# Mutations in a minibinder directed at SixA

The target is the phosphohistidine phosphatase SixA from Oleiharenicola lentus.

Target sequence: MRRMTIYLIRHAHAVEGDDDARRPLSDKGRRQIRAMAKFLRRSGRLKTREFWHSPLERAKNTAALLAGDMELDAKLSEVAGVEPYANPATMAAKLKSIRRSVAVVGHEPHLSALATLLILGRAEHPVLVLKKGAVAALERKDGRWALRWQVSPKEIA

Starting binder sequence: MENMTAEELIKEIKETLEKVKKGEYKPGGLMLWLFTLAWSKSDENTEEGKKQKKELEKYLREYDKYI

The predicted pose of the binder on its target:
């Protein structure tokens, strides 16, 4: 493959609660996902049906609702190494080795560190920050990574 | 910043978070890097490091409201 695109997605807004891992999406979060799904469906910019998500419920639910609202016949997989404080090198290695496009649904600060590591070869001084519900497209070509676009619910509302 | 201890980084995070709450500091990528760095320097195999990671989880949840 000459080029490959992966998509980094920050989970949408979630309800506060004592059990962080089980915090569900809020009504605001669901509206963010619906807006993003409408935009991505209309624009055709998200070109994958494979979603990897963190084990946290807000990330899982973001993946499921986004794919559902986009009317995708999607494969959703829970993956390790995308939690907020996960070492970005772990997921970076996986993304460097695959030959297909995927969407990774996760958290800050992990997503910004991961993107920076892929693009610059280092995680310090993030080159991008994802808002809740945002999608960033990173393209790999000839072993080099570049940000192609980023869209957030606020920008398309 | 790379030469700061986990304790020093957590103090900086706490102080900066108070400024964010008051509207005196704009949330951004530098503070996200402080969280990442502080976490990497917190040794989970010690009681101090375990405590530091719990503090970082608490502060990240607070900061998350502003980003």
């Amino acid at each position: 493959m000459r080029r490959m695109t992966i998509y980094l997605i920050r989970h949408a807004h979630a309800v506060e609660g004592d059990d962080d891992a089980r915090r569900p999406l809020s009504d605001k979060g669901r509206r963010q996902i619906r807006a993003m799904a409408k935009f991505l469906r209309r624009s055709g910019r998200l070109k994958t049906r494979e979603f990897w998500h963190s084990p946290l419920e807000r990330a899982k639910n973001t993946a499921a609702l986004l794919a559902g609202d986009m009317e995708l016949d999607a494969k959703l997989s829970e993956v390790a190494g995308v939690e907020p404080y996960a070492n970005p090198a772990t997921m970076a290695a996986k993304l460097k080795s695959i030959r297909r496009s995927v969407a990774v649904v996760g958290h800050e600060p992990h997503l910004s560190a991961l993107a920076t590591l892929l693009i610059l070869g280092r995680a310090e001084h993030p080159v991008l920050v994802l808002k809740k519900g945002a999608v960033a497209a990173l393209e790999r070509k000839d072993g080099r990574w570049a940000l192609r676009w980023q869209v957030s619910p606020k920008e398309i509302a | 910043m790379e030469n700061m201890t986990a304790e020093e980084l957590i103090k900086e995070i706490k102080e900066t978070l108070e400024k964010v709450k008051k509207g005196e500091y704009k949330p951004g990528g530098l503070m996200l890097w402080l969280f990442t760095l502080a976490w990497s320097k917190s040794d989970e195999n010690t009681e101090e490091g375990k405590k530091q990671k719990k503090e970082l989880e608490k502060y990240l949840r607070e900061y998350d409201k502003y980003i």

All structures and binding effects described here come from computation rather than measurement.

## Round 1: Trp33Lys/Thr36Val

Trp33Lys/Thr36Val is predicted to render the binder far less potent than the starting design, which remains the current lead. In the binder's second helix, Trp33 rests against target Glu124 and Pro126, while Thr36 only grazes target Pro109. The variant cannot be placed reliably on the target. Loss of the broad aromatic surface is a plausible cause, although the two mutations are not separated.

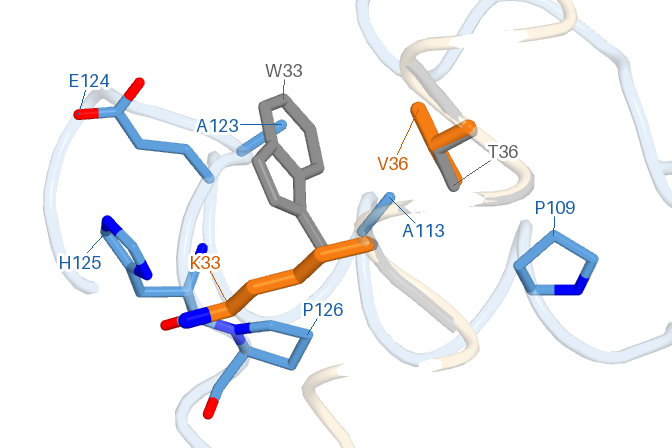
Trp33Lys/Thr36Val overlaid on the earlier pose near target Pro109, Glu124 and Pro126, with old side chains in gray, new ones in orange and target residues in blue. Each close-up shows one of several predicted models, with close polar atoms joined by dashes; only those that persist from model to model count as bonds in the text.

## Round 2: Glu2Asp/Leu56Ala

As a result of Glu2Asp/Leu56Ala, predicted affinity falls, and the pair is dropped. Binder Glu2, in a loop, lies near the similarly charged target Glu124, whereas Asp2 makes no persistent contact. In the third helix, Ala56 preserves the backbone hydrogen bond from Leu56 to target Tyr85. These contacts do not explain the decline.

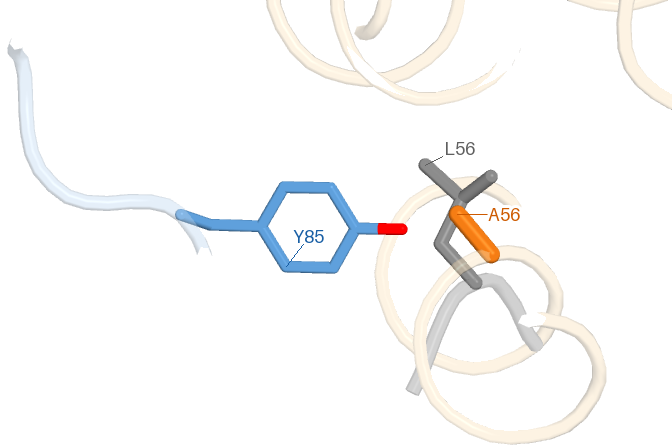
Leu56Ala beside target Tyr85.

## Round 3: Trp33Tyr

Trp33Tyr can be regarded here as neutral for predicted binding, and the current lead is unchanged. Tyrosine lies against target Glu124 and Pro126 just as tryptophan does, suggesting that a smaller aromatic ring can supply this packing.

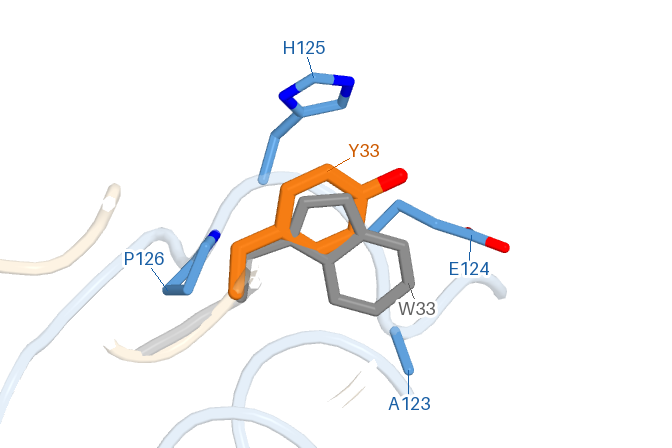
Trp33Tyr with target residues Ala123 through Pro126.

## Round 4: Leu56Tyr

With Leu56Tyr in place, the binder is predicted to underperform the current lead by a wide margin. Leu56 forms a backbone hydrogen bond with target Tyr85, but the variant has no dependable binding pose. The bulkier ring may not fit where the third helix approaches the target so closely. Leucine stays.

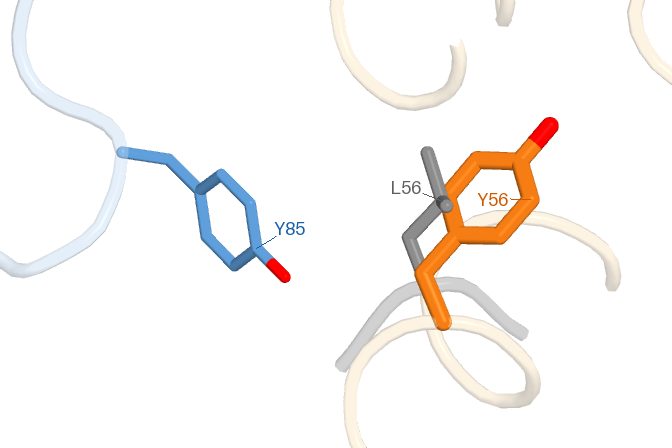
Leu56Tyr beside target Tyr85.

## Round 5: Leu32Arg

In silico, the Leu32Arg variant's affinity declines sharply relative to the current lead. Leu32, in the second helix, sits against target Glu108, Pro109 and Val129, and with arginine no convincing complex emerges. Although the target glutamate offers an opposite charge, this partly nonpolar patch probably suits a compact hydrocarbon better than a long, charged side chain. The mutation is discarded.

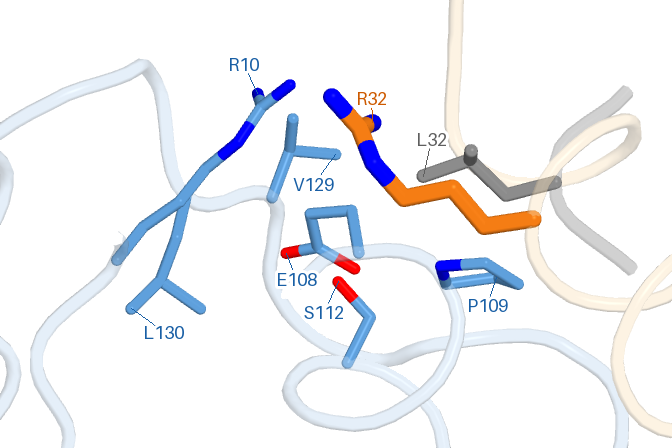
Leu32Arg among target Glu108, Pro109, Ser112 and Val129.

## Round 6: Phe35Leu/Glu57Lys

Phe35Leu/Glu57Lys is predicted to render the binder more potent, and the variant becomes the current lead. Leu35, in the second helix, contacts target Tyr85 as phenylalanine does, while position 57, in the third, only brushes that tyrosine with either charge. The new contacts arise elsewhere: binder Leu56 now packs against target Tyr85, and binder Leu60 reaches target Pro84. The helices may settle more closely around this target loop, but neither mutation can be credited alone.

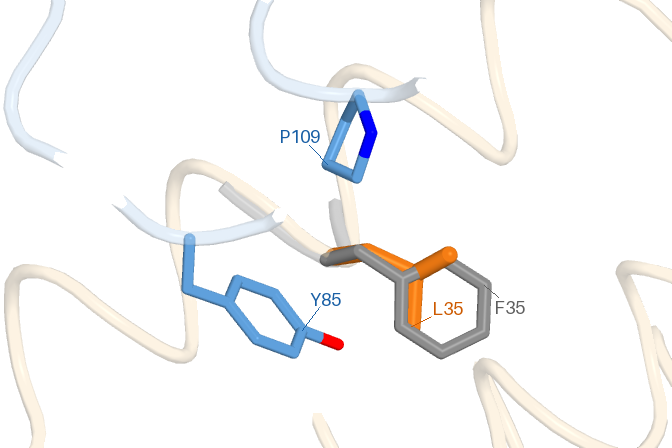
Phe35Leu with target Tyr85 and Pro109.

## Round 7: Leu32Met/Leu35Tyr

As a result of Leu32Met/Leu35Tyr, much of the predicted affinity is lost, so both leucines are retained. In the current lead, Leu32 meets target Glu108, Pro109 and Val129, and Leu35 meets target Tyr85. The variant's placement is too uncertain to assign contacts. A more flexible chain at position 32 or a larger, hydroxyl-bearing ring at position 35 could disturb the fit.

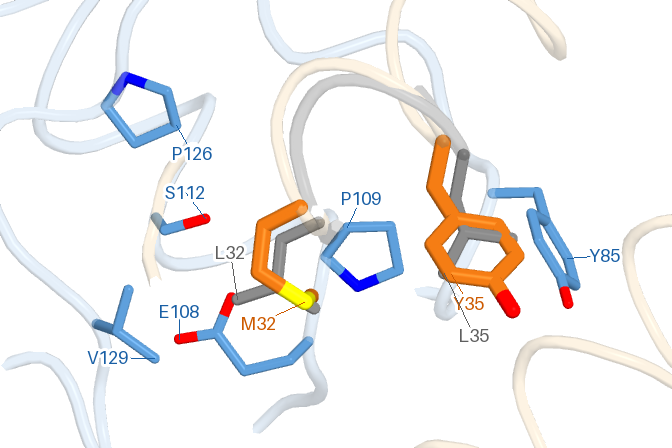
Leu32Met/Leu35Tyr with target Tyr85, Glu108, Pro109 and Val129.

## Round 8: Asp64Leu

Asp64Leu amounts to a major downgrade in predicted binding and is not kept. Asp64, late in the third helix, forms salt bridges with target Arg10 and Lys132, along with a backbone hydrogen bond to the latter. The leucine variant yields no trustworthy pose. A hydrocarbon cannot pair with these positive charges, so the mutation probably removes a polar anchor.

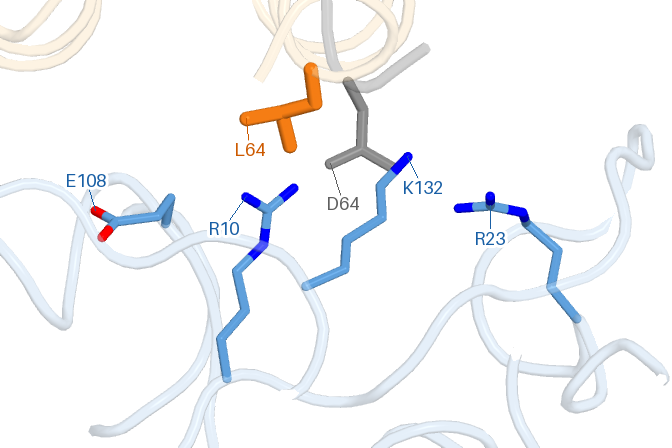
Asp64Leu with target Arg10, Arg23, Glu108 and Lys132.

## Round 9: Thr36Met

With Thr36Met in place, the binder is predicted to outperform the current lead by a large margin, and the mutation is carried forward. Thr36 only skims target Tyr85 and Pro109, whereas Met36 packs against both and extends to target His110. The long, flexible, largely nonpolar side chain appears to fill space that the short, branched threonine leaves open. Because this is the only mutation, the gain can be assigned to it.

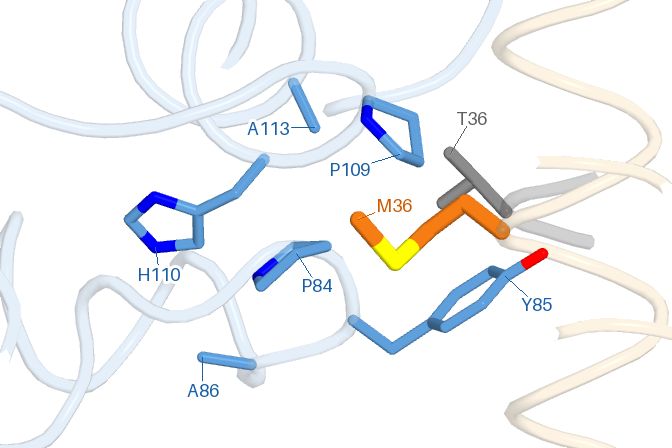
Thr36Met with target Tyr85, Pro109 and His110.

## Round 10: Leu60Gln

The computed affinity of the Leu60Gln variant falls far below that of the current lead, which stands. Leu60, in the third helix, nestles against the rings of target Pro84, Tyr85 and Pro109. Gln60 gives up this packing for a hydrogen bond to the backbone of target Glu108. Binder Leu56 also loses its hold on target Tyr85, and binder Met36 exchanges target His110 for Pro88. The new polar contact seems a poor substitute for hydrophobic packing.

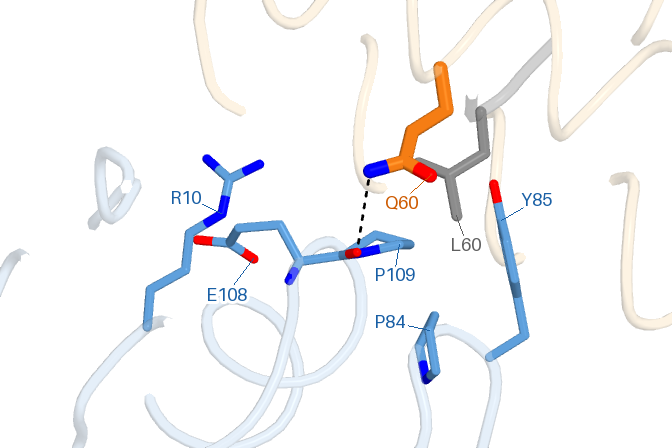
Leu60Gln with target Pro84, Tyr85, Glu108 and Pro109.

## Round 11: Trp33Tyr

Trp33Tyr, applied to the current lead, is predicted to render the binder more potent and is adopted. Tyr33 keeps the contact with target Glu124 but moves from target Pro126 to His125, which binder Leu30 now also touches. The same mutation is neutral in round 3, where this shift does not occur. Its value therefore seems to depend on the intervening mutations, which may alter how the second helix sits.

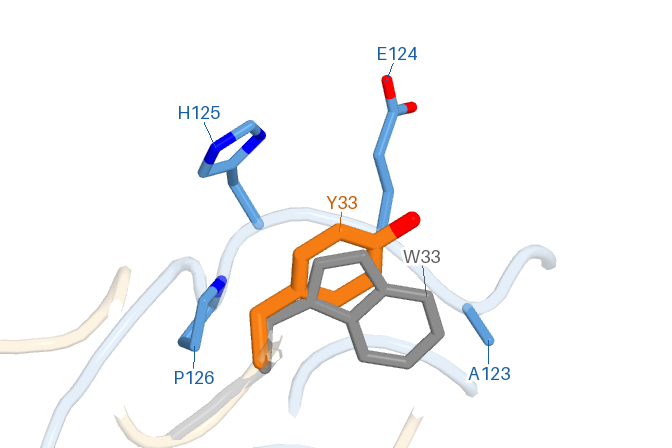
Trp33Tyr with target Glu124, His125 and Pro126.

## Round 12: Asp64Glu

As a result of Asp64Glu, predicted affinity is neither appreciably gained nor lost, and aspartate is retained. Glu64 keeps the backbone hydrogen bond to target Lys132 but forms a salt bridge with target Arg23 in place of those with Arg10 and Lys132. This basic region of the target apparently offers a partner to an acidic side chain of either length.

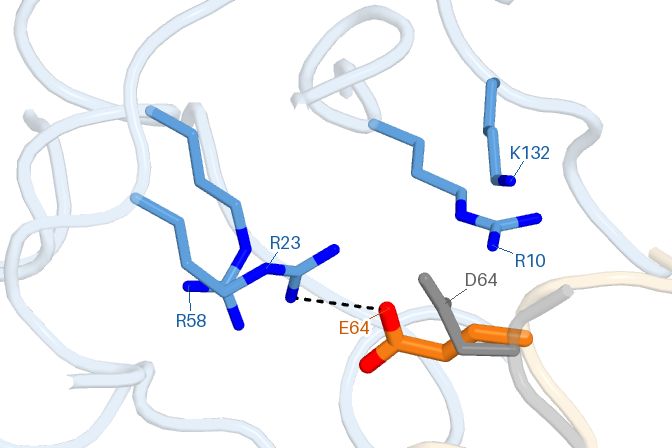
Asp64Glu with target Arg10, Arg23, Arg58 and Lys132.

## Round 13: Leu35Phe/Asp64Asn

Leu35Phe/Asp64Asn represents a downgrade in predicted binding and is set aside. Phe35, like leucine, leans on target Tyr85. Asn64 hydrogen-bonds to target Arg10 and keeps the backbone bond to target Lys132, but its neutral amide cannot form the salt bridges of aspartate. Binder Leu30 and Tyr33 leave target His125, with Tyr33 gaining target Ala123, and binder Met36 trades target His110 for Pro88. Both the missing charge and the restored ring may contribute.

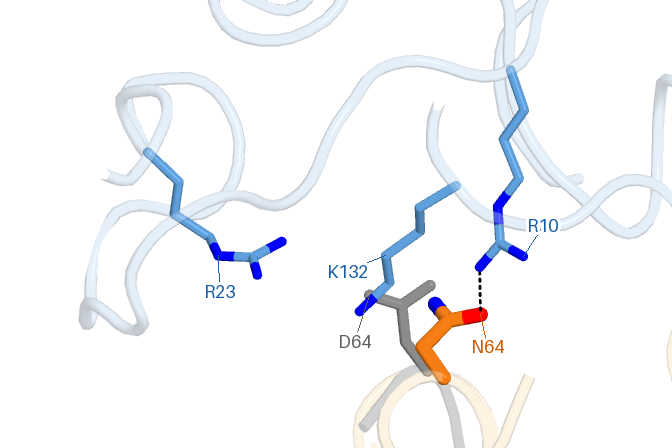
Asp64Asn with target Arg10, Arg23 and Lys132.

## Round 14: Trp39Val/Lys65His

With Trp39Val/Lys65His in place, the binder is expected to fall far short of the current lead, and neither mutation is kept. Val39, in the second helix, still touches target Tyr85, though valine offers much less surface than tryptophan. In the third helix, Lys65 scarcely reaches target Glu16 and Lys132, whereas His65 packs against and hydrogen-bonds to the former and makes a backbone hydrogen bond with the latter.

Binder Leu32 adds target Ser112 and Pro126, and binder Leu35 gains target Pro109, but both Leu35 and Met36 separate from target Tyr85. Looser packing around that tyrosine may outweigh the added contacts, although the effects of the two mutations cannot be separated.

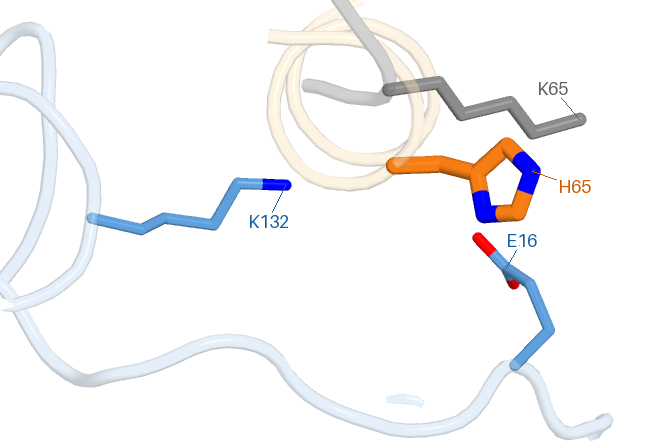
Lys65His with target Glu16 and Lys132.

## Round 15: Leu56Ile/Arg61Met

In silico, the Leu56Ile/Arg61Met variant's affinity drops steeply, leaving the current lead in place. Arg61, in the third helix, forms salt bridges with target Glu16 and Asp20 and hydrogen-bonds to the backbone of target Gly17, despite lying near the positive target Arg23. The uncharged Met61 keeps only a glancing contact with target Glu16.

Ile56 still packs against target Tyr85 but lacks leucine's backbone hydrogen bond. Binder Leu35 also leaves that tyrosine, and binder Leu30 and Tyr33 leave target His125, with Tyr33 gaining target Ala123. Loss of the arginine's polar network is a likely contributor, though it is not tested alone.

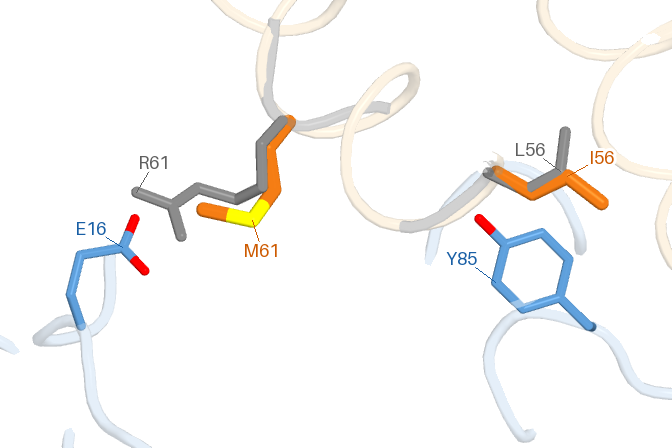
Leu56Ile/Arg61Met near target Glu16 and Tyr85, with the earlier binder overlaid on the new pose.

## Round 16: Leu60Ile

Leu60Ile is predicted to render the binder far less potent and is rejected. Ile60 retains contact with target Pro109 but loses Pro84 and Tyr85. Binder Leu35 and Met36 also lose target Tyr85, and binder Leu30 loses target His125. New contacts from binder Glu2, Lys57 and Arg61, to target His125, Tyr85 and the Asp18 backbone respectively, apparently do not compensate. Isoleucine matches leucine in size but branches nearer the backbone, so this site seems to require a particular shape as well as hydrophobicity.

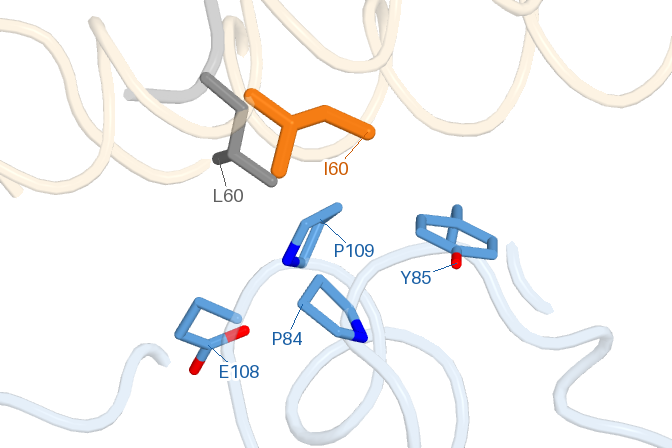
Leu60Ile with target Pro84, Tyr85, Glu108 and Pro109.

## Round 17: Met36Gln/Trp39Ala

As a result of Met36Gln/Trp39Ala, modelled affinity decreases, and the current lead is retained. Gln36 keeps target Pro109 and gains Ala113, but lacks methionine's contacts with target Tyr85 and His110. Ala39 still touches target Tyr85, with only a methyl group in place of the tryptophan rings. Either mutation could reduce the nonpolar cover over this tyrosine.

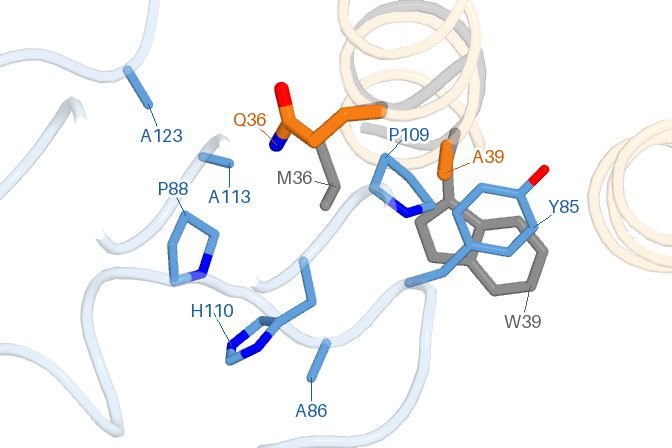
Met36Gln/Trp39Ala with target Tyr85, Pro109, His110 and Ala113.

## Final design: Trp33Tyr/Phe35Leu/Thr36Met/Glu57Lys

The best design is the lead from round 11, which also carries the mutations from rounds 6 and 9. Its interface is modelled with confidence, and its predicted binding is far better than that of the starting design.

Final binder sequence: MENMTAEELIKEIKETLEKVKKGEYKPGGLMLYLLMLAWSKSDENTEEGKKQKKELKKYLREYDKYI

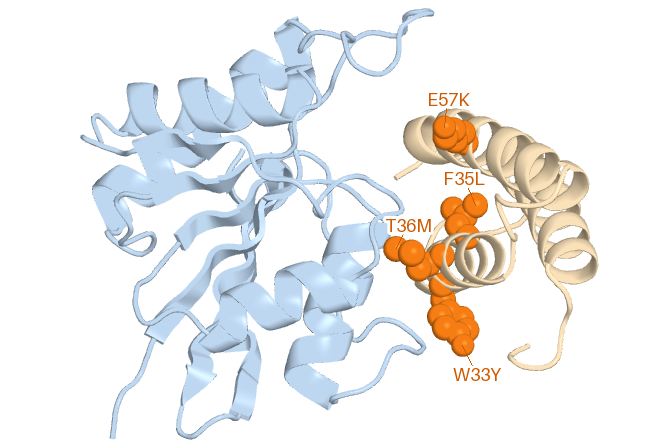
The final complex, with the target in pale blue, the binder in pale orange and the Trp33Tyr/Phe35Leu/Thr36Met/Glu57Lys side chains as orange spheres.

## What SixA wants from a binder

The predictions favor close hydrophobic packing around target Tyr85 and Pro109. On the binder, this means leucine at positions 32, 56 and 60 and the reach of methionine at position 36. Leu35 and Trp39 complete this surface, although the evidence for them comes only from paired mutations. An aromatic residue suits binder position 33, beside target Glu124 and His125, with tyrosine preferred once the other retained mutations are present.

The predictions also favor complementary charges on the binder's third helix. Position 64 accepts aspartate or glutamate, facing target Arg10, Arg23 and Lys132, and position 61 probably benefits from arginine, facing target Glu16 and Asp20.

Changes to avoid include charge at binder position 32, a bulky ring at 56, a polar or differently branched side chain at 60, and loss of the acid at 64. Variants that gain hydrogen bonds while giving up packing on target Tyr85 are consistently predicted to bind much more weakly.